A protein surface that offers a bare strand edge beside a helix lined with small residues poses two problems at once: a binder must pair with the strand through its backbone, and it must also find side chains that suit a shallow, largely nonpolar surface. The target here is the zinc uptake regulation protein from Alphaproteobacteria, a zinc-sensing repressor of zinc uptake genes, or possibly one domain of it. Its strand from Ser150 to Gly157 presents the edge. Its helix supplies Ile133, Ala136, Leu137, Gly140 and Ala144, while Arg120, Arg143 and Arg160 add positive charge around them.

Every structure and every outcome below is a computational prediction, not a laboratory measurement, so whether any of these designs really binds is unknown.

Target sequence: MTVVLGMKSALPEPNHDHTRCVDEAIAVAVQVCRLNKSRFTRLRRQVLELIWTSHQPVGAYSVLELMNAEGEGNVAPMTVYRAIDFLIENGLVHRIASRNAYVGCNHPEAPHTGHFLICRDCGQVAEIEEQAISNALVAGAERAGFDGVSSMVEIEGRCRDCREATNG

The starting binder is a 79-residue miniprotein. Its third strand runs along the target's strand, and its long helix lies over the target's helix.

Starting binder sequence: MNVRIPEDLHLEPLGKEKKVLVTTPVEDEPKVSMELELGPGSSLSEETRERLIEEMIEVTKVIIEVLKEMEEEENAKNN

Structure prediction before any mutation:
């Protein structure tokens, strides 16, 4: 069997606290929105928090269901999509096209590669920053006659932890 | 890492936007999906579609080599 894993295992972080990760993401989002002169409303914050809660891709329907369950009123689907679009425009969220789902951006203040590793078994997503991939994408698109204003690469395989559980 | 390099890719236009999705046809893996936003003056003729597929096959080879290097570095660290 030649099942290939292209996904790094997440290294344990000292003092990792999922609540702290969400709080840090929100603090960064406030600063990013101030720099962009964008309004980071309570609704937009709530959507970002929900996307960050699991560290896994979450669909717009799941966000909508969670918001309505929290009793924030009758939230319309369009309201959720508009909030997600705002978050993407400000670099706070990435769309995972193959899953029709969204993840929080770990480095919203940095240039984004748009290169993601996705574990098909556990759903973990990691953003990778490899210049060789970026260079190849730009050069290849230009040689084919296209100006790649933005690009996204999604690489789906099994992460090391999931591979070890299966082979174990 | 034993990876098959695809000899063909699937290319699909996406929705209302000038975006295309290029995917490997092999589901066993790795599955590579590349979403490209085309410039305002671009169009997908039969010729440019074929050229894009050829170039994206070469990009896929680069991606596979990067994945191999990352795995080798991680394995060396676990000695």
């Amino acid at each position: 069997m030649t099942v290939v894993l292209g996904m790094k295992s997440a290294l344990p972080e000292p003092n990792h606290d999922h609540t702290r990760c969400v709080d840090e993401a929100i603090a960064v989002a406030v600063q990013v929105c101030r720099l962009n002169k964008s309004r980071f409303t309570r609704l937009r914050r709530q959507v970002l928090e929900l996307i960050w809660t699991s560290h896994q891709p979450v669909g717009a329907y799941s966000v909508l269901e969670l918001m309505n369950a929290e009793g924030e009123g009758n939230v319309a689907p369009m309201t959720v999509y508009r909030a997600i679009d705002f978050l993407i425009e400000n670099g706070l969220v990435h769309r995972i096209a193959s899953r029709n789902a969204y993840v929080g951006c770990n480095h919203p203040e940095a240039p984004h590669t748009g290169h993601f590793l996705i574990c098909r078994d556990c759903g973990q997503v990691a953003e990778i920053e490899e210049q060789a991939i970026s260079n190849a994408l730009v050069a290849g698109a230009e040689r084919a006659g296209f100006d790649g204003v933005s690009s996204m690469v999604e690489i789906e395989g099994r992460c090391r932890d999931c591979r070890e559980a299966t082979n174990g | 890492m034993n990876v098959r390099i695809p000899e063909d890719l699937h290319l699909e236009p996406l929705g209302k936007e000038k975006k295309v999705l290029v995917t490997t046809p092999v589901e066993d893996e790795p599955k590579v999906s590349m979403e490209l936003e085309l410039g305002p003056g671009s169009s997908l003729s039969e010729e440019t579609r074929e050229r894009l597929i050829e170039e994206m096959i070469e990009v896929t080879k680069v991606i596979i080599e990067v994945l191999k290097e990352m795995e080798e570095e991680e394995n060396a660290k676990n000695n």

Each design below changes the reference, meaning the best binder so far, and replaces it only if it ranks higher.

The first design carries p.Ser33Arg. Ser33 sits in the binder's third strand, where its backbone hydrogen-bonds with target Glu154 while its small side chain adds little. The design is superior to the starting binder by the score and becomes the reference. Arg33 keeps the backbone bond and now lies against target Ser98. Elsewhere, binder Leu67 gains target Leu5 and binder Glu74 gains target Lys8, though binder Glu35 loses its salt bridge with target Arg95. A likely reason is reach: arginine is long enough to use a surface that serine leaves empty.

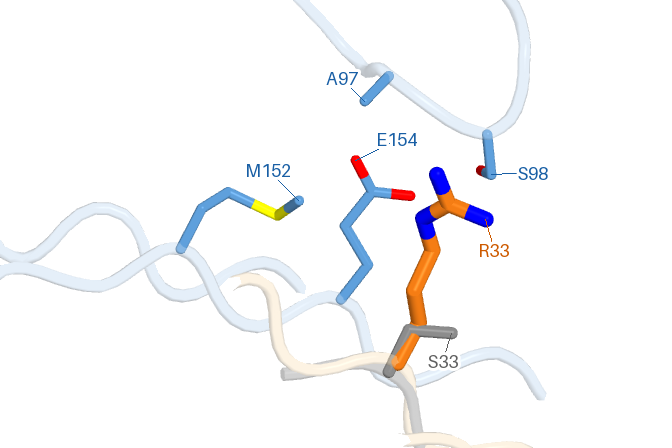
Close-up of p.Ser33Arg, with the old side chain gray, the new one orange, and target residues Ala97, Ser98, Met152 and Glu154 blue. The close-ups each come from a single predicted structure, whose polar contacts are dashed; a bond that most other predictions lack is treated as absent in the text.

Next comes p.Val32Leu + p.Glu71Leu. Val32, in the same binder strand, makes only light contact with target Val153 and Glu154; Glu71, on the helix, rests against target Val4. By the score this pair is inferior, and the reference stays. Leu32 still makes only light contact, now with Glu154 and Ile155, and Leu71 has a weaker hold on Val4. Several helix contacts with the target's first residues, including Leu5 and Gly6, also disappear. Extra nonpolar bulk seems to find no useful pocket, but the two mutations cannot be separated.

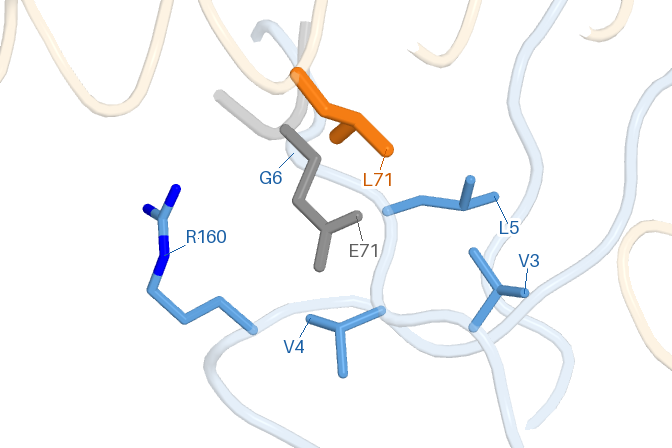
Close-up of p.Glu71Leu with target residues Val3, Val4, Leu5, Gly6 and Arg160.

Position 71 changes again in p.Val59Phe + p.Glu71Phe. Val59 lies mid-helix in the binder, against target Ala136 and Leu137, and Glu71 still rests on target Val4. The modelled interface deteriorates badly, so the reference is kept. Yet Phe59 touches more of the target than valine did, adding Ile133 and Val153, while Phe71 makes only slight contact with Val4 and Arg160. Binder Ile63 loses target Ile133. Perhaps the large ring takes space that its neighbours need, though either mutation could be responsible.

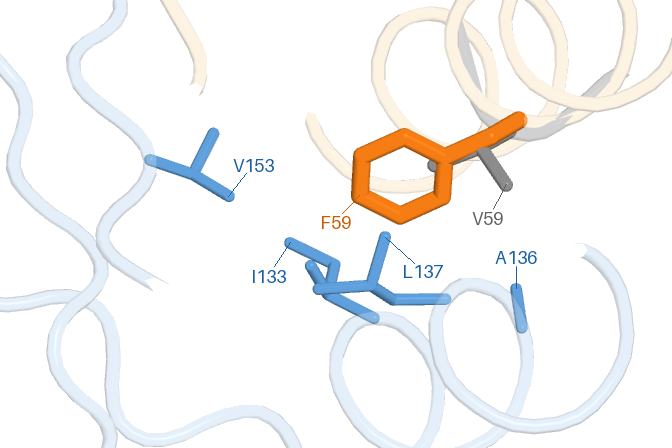
Close-up of p.Val59Phe with target residues Ile133, Ala136, Leu137 and Val153.

In p.Lys31Gln, the mutated residue is at the start of the binder's third strand, joined to target Glu156 by a backbone hydrogen bond. The score hardly moves, and the reference remains. Gln31 makes the same backbone bond. The backbone probably does most of the work here, which would explain why losing the side chain's charge costs so little.

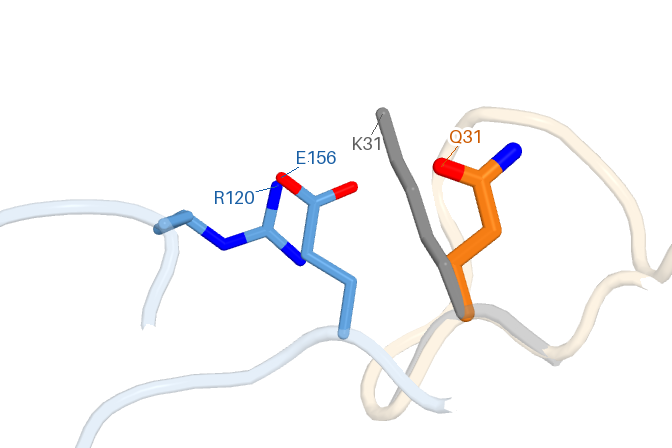
Close-up of p.Lys31Gln with target residues Arg120 and Glu156.

The next design is p.Lys31Ile + p.Arg33Ser. Lys31 has the backbone bond just described, and Arg33 combines its own backbone bond to target Glu154 with contact on Ser98. This design is inferior, and the reference holds. Both backbone bonds survive, but Ser33 gives up Ser98, and binder Glu74 loses its salt bridge with target Arg160. The loss of arginine's reach fits the earlier result at position 33, although isoleucine at 31 may contribute.

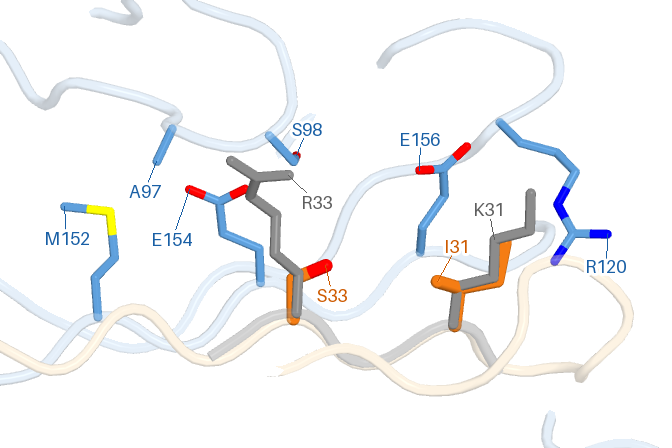
Close-up of p.Arg33Ser and p.Lys31Ile with target residues Ala97, Ser98, Arg120, Met152, Glu154 and Glu156.

Now p.Val32His, alone. Val32 has its light contact with target Val153 and Glu154. With histidine there the modelled interface deteriorates, and the reference is unchanged. His32 settles against target Ile155, a firmer contact than valine had. A polar ring is a poor partner for isoleucine, which may be why the added contact does not pay.

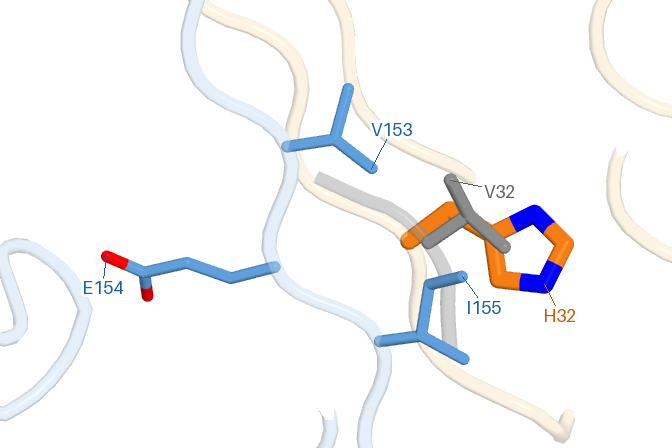
Close-up of p.Val32His with target residues Val153, Glu154 and Ile155.

The design p.Met56Arg changes a helix residue of the binder that sits on target Gly140. It is far inferior by the score, and the reference stays. The model does not place the complex with confidence, so new contacts cannot be read. The plausible cause is a charged side chain replacing a nonpolar one where the target offers mostly small or nonpolar groups.

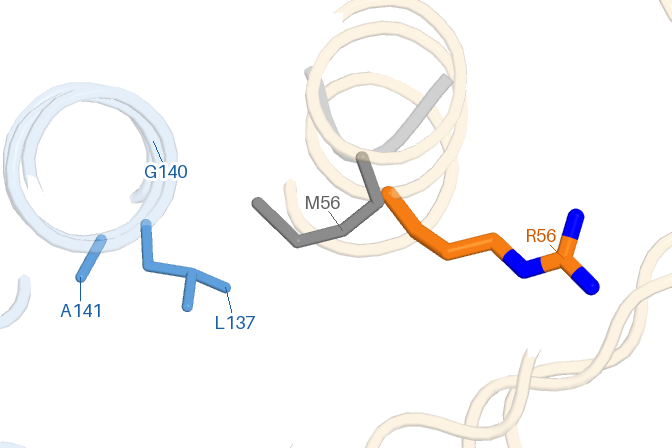
Close-up of p.Met56Arg with target residues Leu137, Gly140 and Ala141.

Charge is reversed in p.Glu29Lys. Glu29 lies in the loop before the binder's third strand and, in the reference, only grazes target Met1. This design ranks below the reference, which is retained. Lys29 makes fuller contact with Met1, while binder Leu67 and Met70 lose target Leu5 and Gly6. Target Arg120, which Glu29 paired with in the starting binder, is close enough to suggest that a second positive charge is unwelcome.

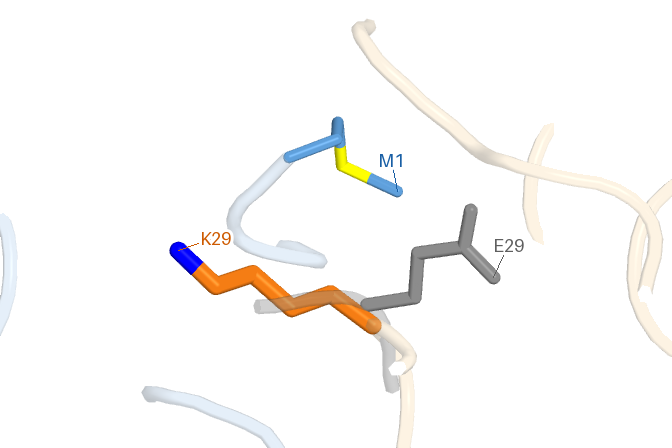
Close-up of p.Glu29Lys with target residue Met1.

Consider p.Pro25Glu + p.Lys31Pro. Pro25, in a binder loop, has no steady contact with the target; Lys31 has its backbone bond to target Glu156. The result is inferior, and the reference carries on. Glu25 also finds no steady partner, while Pro31 loses the backbone bond and only skims Glu154, Ile155 and Glu156. Proline has no backbone N–H to offer, which probably explains much of the loss.

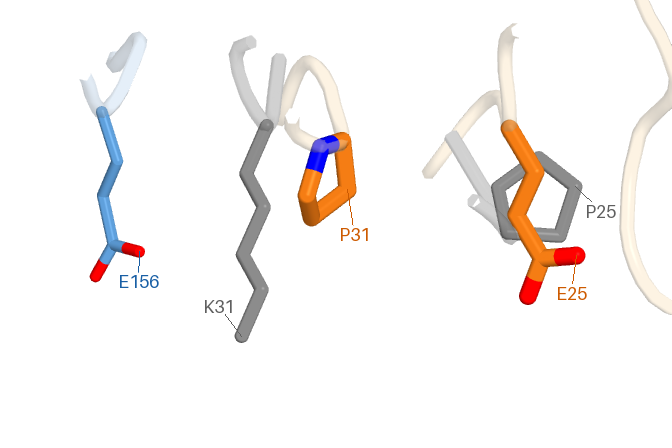
Close-up of p.Lys31Pro and p.Pro25Glu with target residue Glu156.

In p.Asn2Phe + p.Ile63Ala, Asn2 is a binder loop residue resting on target Met1, and Ile63 is a helix residue set against target Ile133 and Ile155. The modelled interface deteriorates, leaving the reference in place. Phe2 has no steady contact, and Ala63 keeps Ile133 but loses Ile155. Shortening a nonpolar side chain between two isoleucines likely leaves a gap, though Phe2 may share the blame.

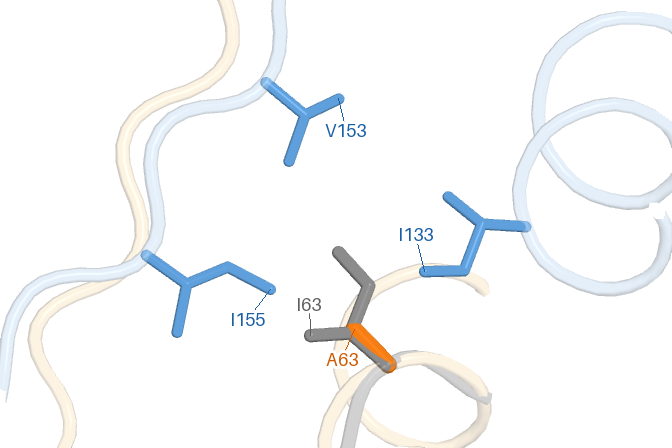
Close-up of p.Ile63Ala with target residues Ile133, Val153 and Ile155.

The mutation p.Ser42Leu falls in the loop before the binder's helix, where Ser42 touches target Phe146. The score is essentially level, so nothing is carried forward. Leu42 stays on Phe146, but binder Gly39 loses its backbone bond with target Asp147. A better nonpolar match to the ring may be offset by such losses nearby.

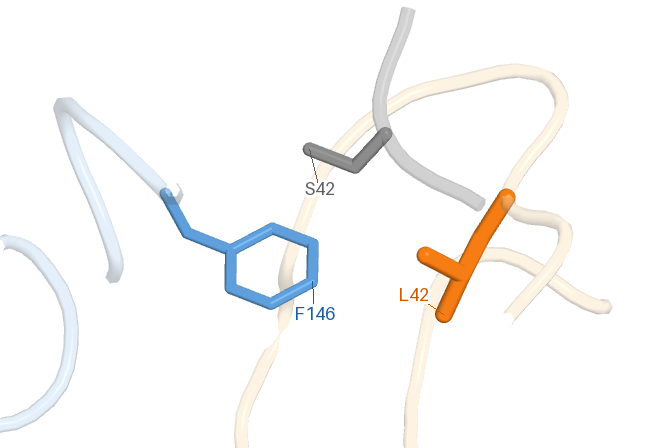
Close-up of p.Ser42Leu with target residue Phe146, the old binder laid onto the new pose.

With p.Leu36Glu, the change is in the binder's third strand, where Leu36 lightly touches target Leu137, Val149, Ser150 and Ser151. The design is inferior by a wide margin, and the reference stands. Again the model gives no trustworthy placement from which to read contacts. An acid facing leucine and valine would lose its water without gaining a partner, a reasonable explanation for the drop.

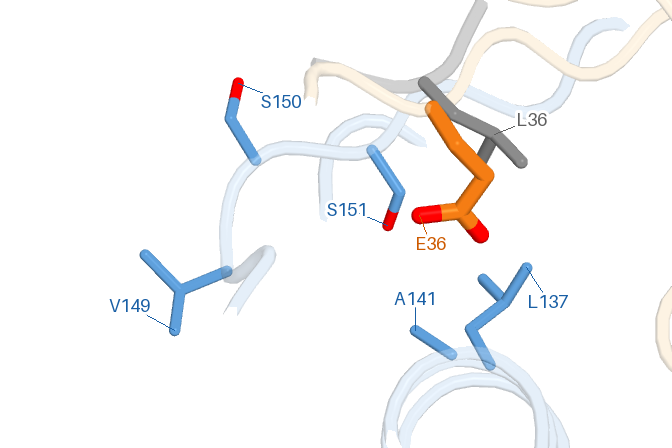
Close-up of p.Leu36Glu with target residues Leu137, Ala141, Val149, Ser150 and Ser151.

Two loop positions return in p.Pro25Glu + p.Glu29Asp. Pro25 has no steady target contact, and Glu29 only grazes target Met1. Neither superior nor inferior to any clear degree, the pair leaves the reference as it was. Asp29 forms a salt bridge with target Arg120 and touches Thr2 and Gly157, while Glu25 remains without a steady contact. The new charge pairing looks favourable, but binder Met1 and Val3 both lose target Val3, which may cancel it.

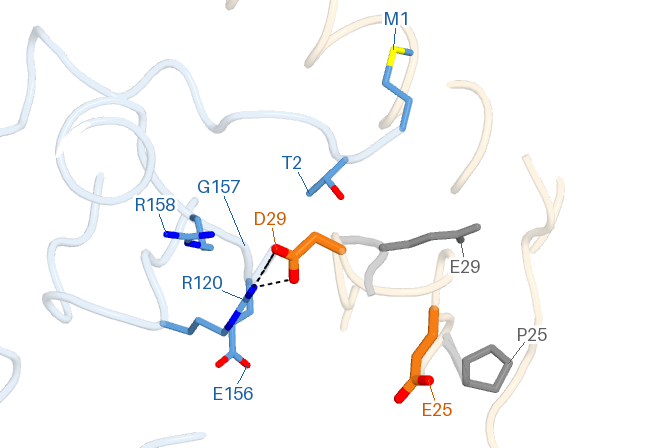
Close-up of p.Glu29Asp and p.Pro25Glu with target residues Met1, Thr2, Arg120, Glu156, Gly157 and Arg158.

An indole goes into the helix in p.Val59Trp + p.Asn75Gln. Val59 sits on target Ala136 and Leu137, and Asn75, further along the binder's helix, hydrogen-bonds to target Arg160. The modelled interface deteriorates severely, and the reference is kept. Trp59 gains Ile133, Val153 and a hydrogen bond to the backbone of Ile133, whereas Gln75 scarcely meets Arg160. Excess bulk at 59 is again a fair suspicion, with the weakened contact at 75 as a possible second cause.

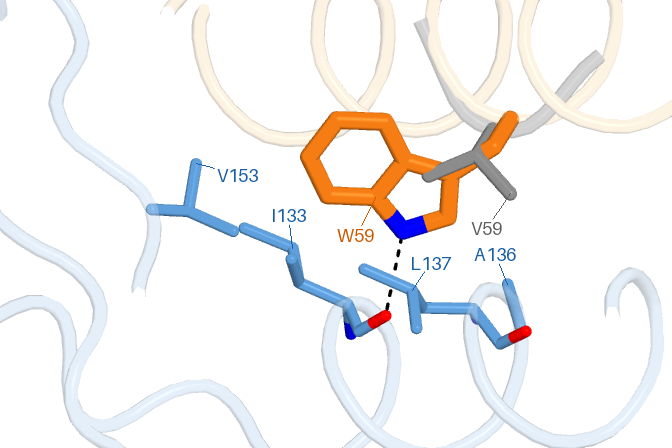
Close-up of p.Val59Trp with target residues Ile133, Ala136, Leu137 and Val153.

The design p.Glu29Asp + p.Glu35Tyr pairs the loop change with one in the binder's third strand. Glu29 only grazes target Met1; Glu35 lies against target Met152 and shares a backbone hydrogen bond with it. This one is superior by the score and becomes the reference. Asp29 pairs with target Arg120 and touches Thr2. Tyr35 keeps the backbone bond and covers Ala97, Met152 and Glu154, while binder Arg33 gains a salt bridge with target Glu156. The broad aromatic ring probably suits this patch better than an acid does, but the credit cannot be divided between the two mutations.

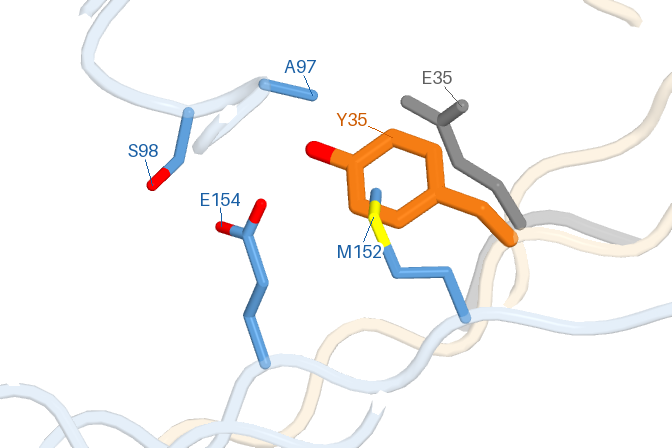
Close-up of p.Glu35Tyr with target residues Ala97, Ser98, Met152 and Glu154.

That design is the best overall, predicted to be better than the starting binder, from which it differs by p.Ser33Arg, p.Glu29Asp and p.Glu35Tyr.

Final binder sequence: MNVRIPEDLHLEPLGKEKKVLVTTPVEDDPKVRMYLELGPGSSLSEETRERLIEEMIEVTKVIIEVLKEMEEEENAKNN

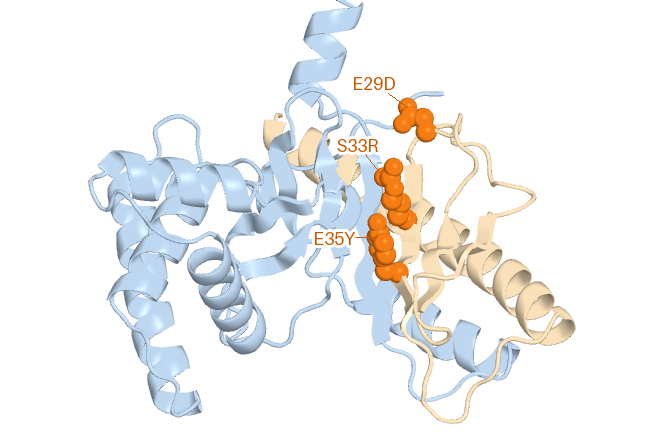
The whole final complex, with the target pale blue, the binder pale orange, and the side chains that differ from the start shown as orange spheres.

What does this target want from a binder? The predictions favor a strand that keeps its backbone bonds to target Met152, Glu154 and Glu156. At position 31 lysine and glutamine serve about equally well, and proline is best avoided. Position 33 favors a long, positive arginine near Ser98 and the acids Glu154 and Glu156. Position 35 appears to suit tyrosine, though it was tried only alongside Asp29. Position 29 favors an acid facing Arg120 over lysine. Position 36 should stay nonpolar, and valine at 32 outranks histidine and, in a paired test, leucine.

On the helix, positions 56, 59 and 63 carry the nonpolar contact with Leu137, Gly140, Ala136, Ile133 and Ile155. Met56 should not become charged, Val59 should probably not become a large aromatic, and Ile63 probably should not shrink. Glu71 is better left alone than made nonpolar, as far as paired mutations can show. Position 42, beside Phe146, tolerates either serine or leucine. One caution runs through the whole series: a side chain that touches more of the target does not necessarily give a better predicted interface.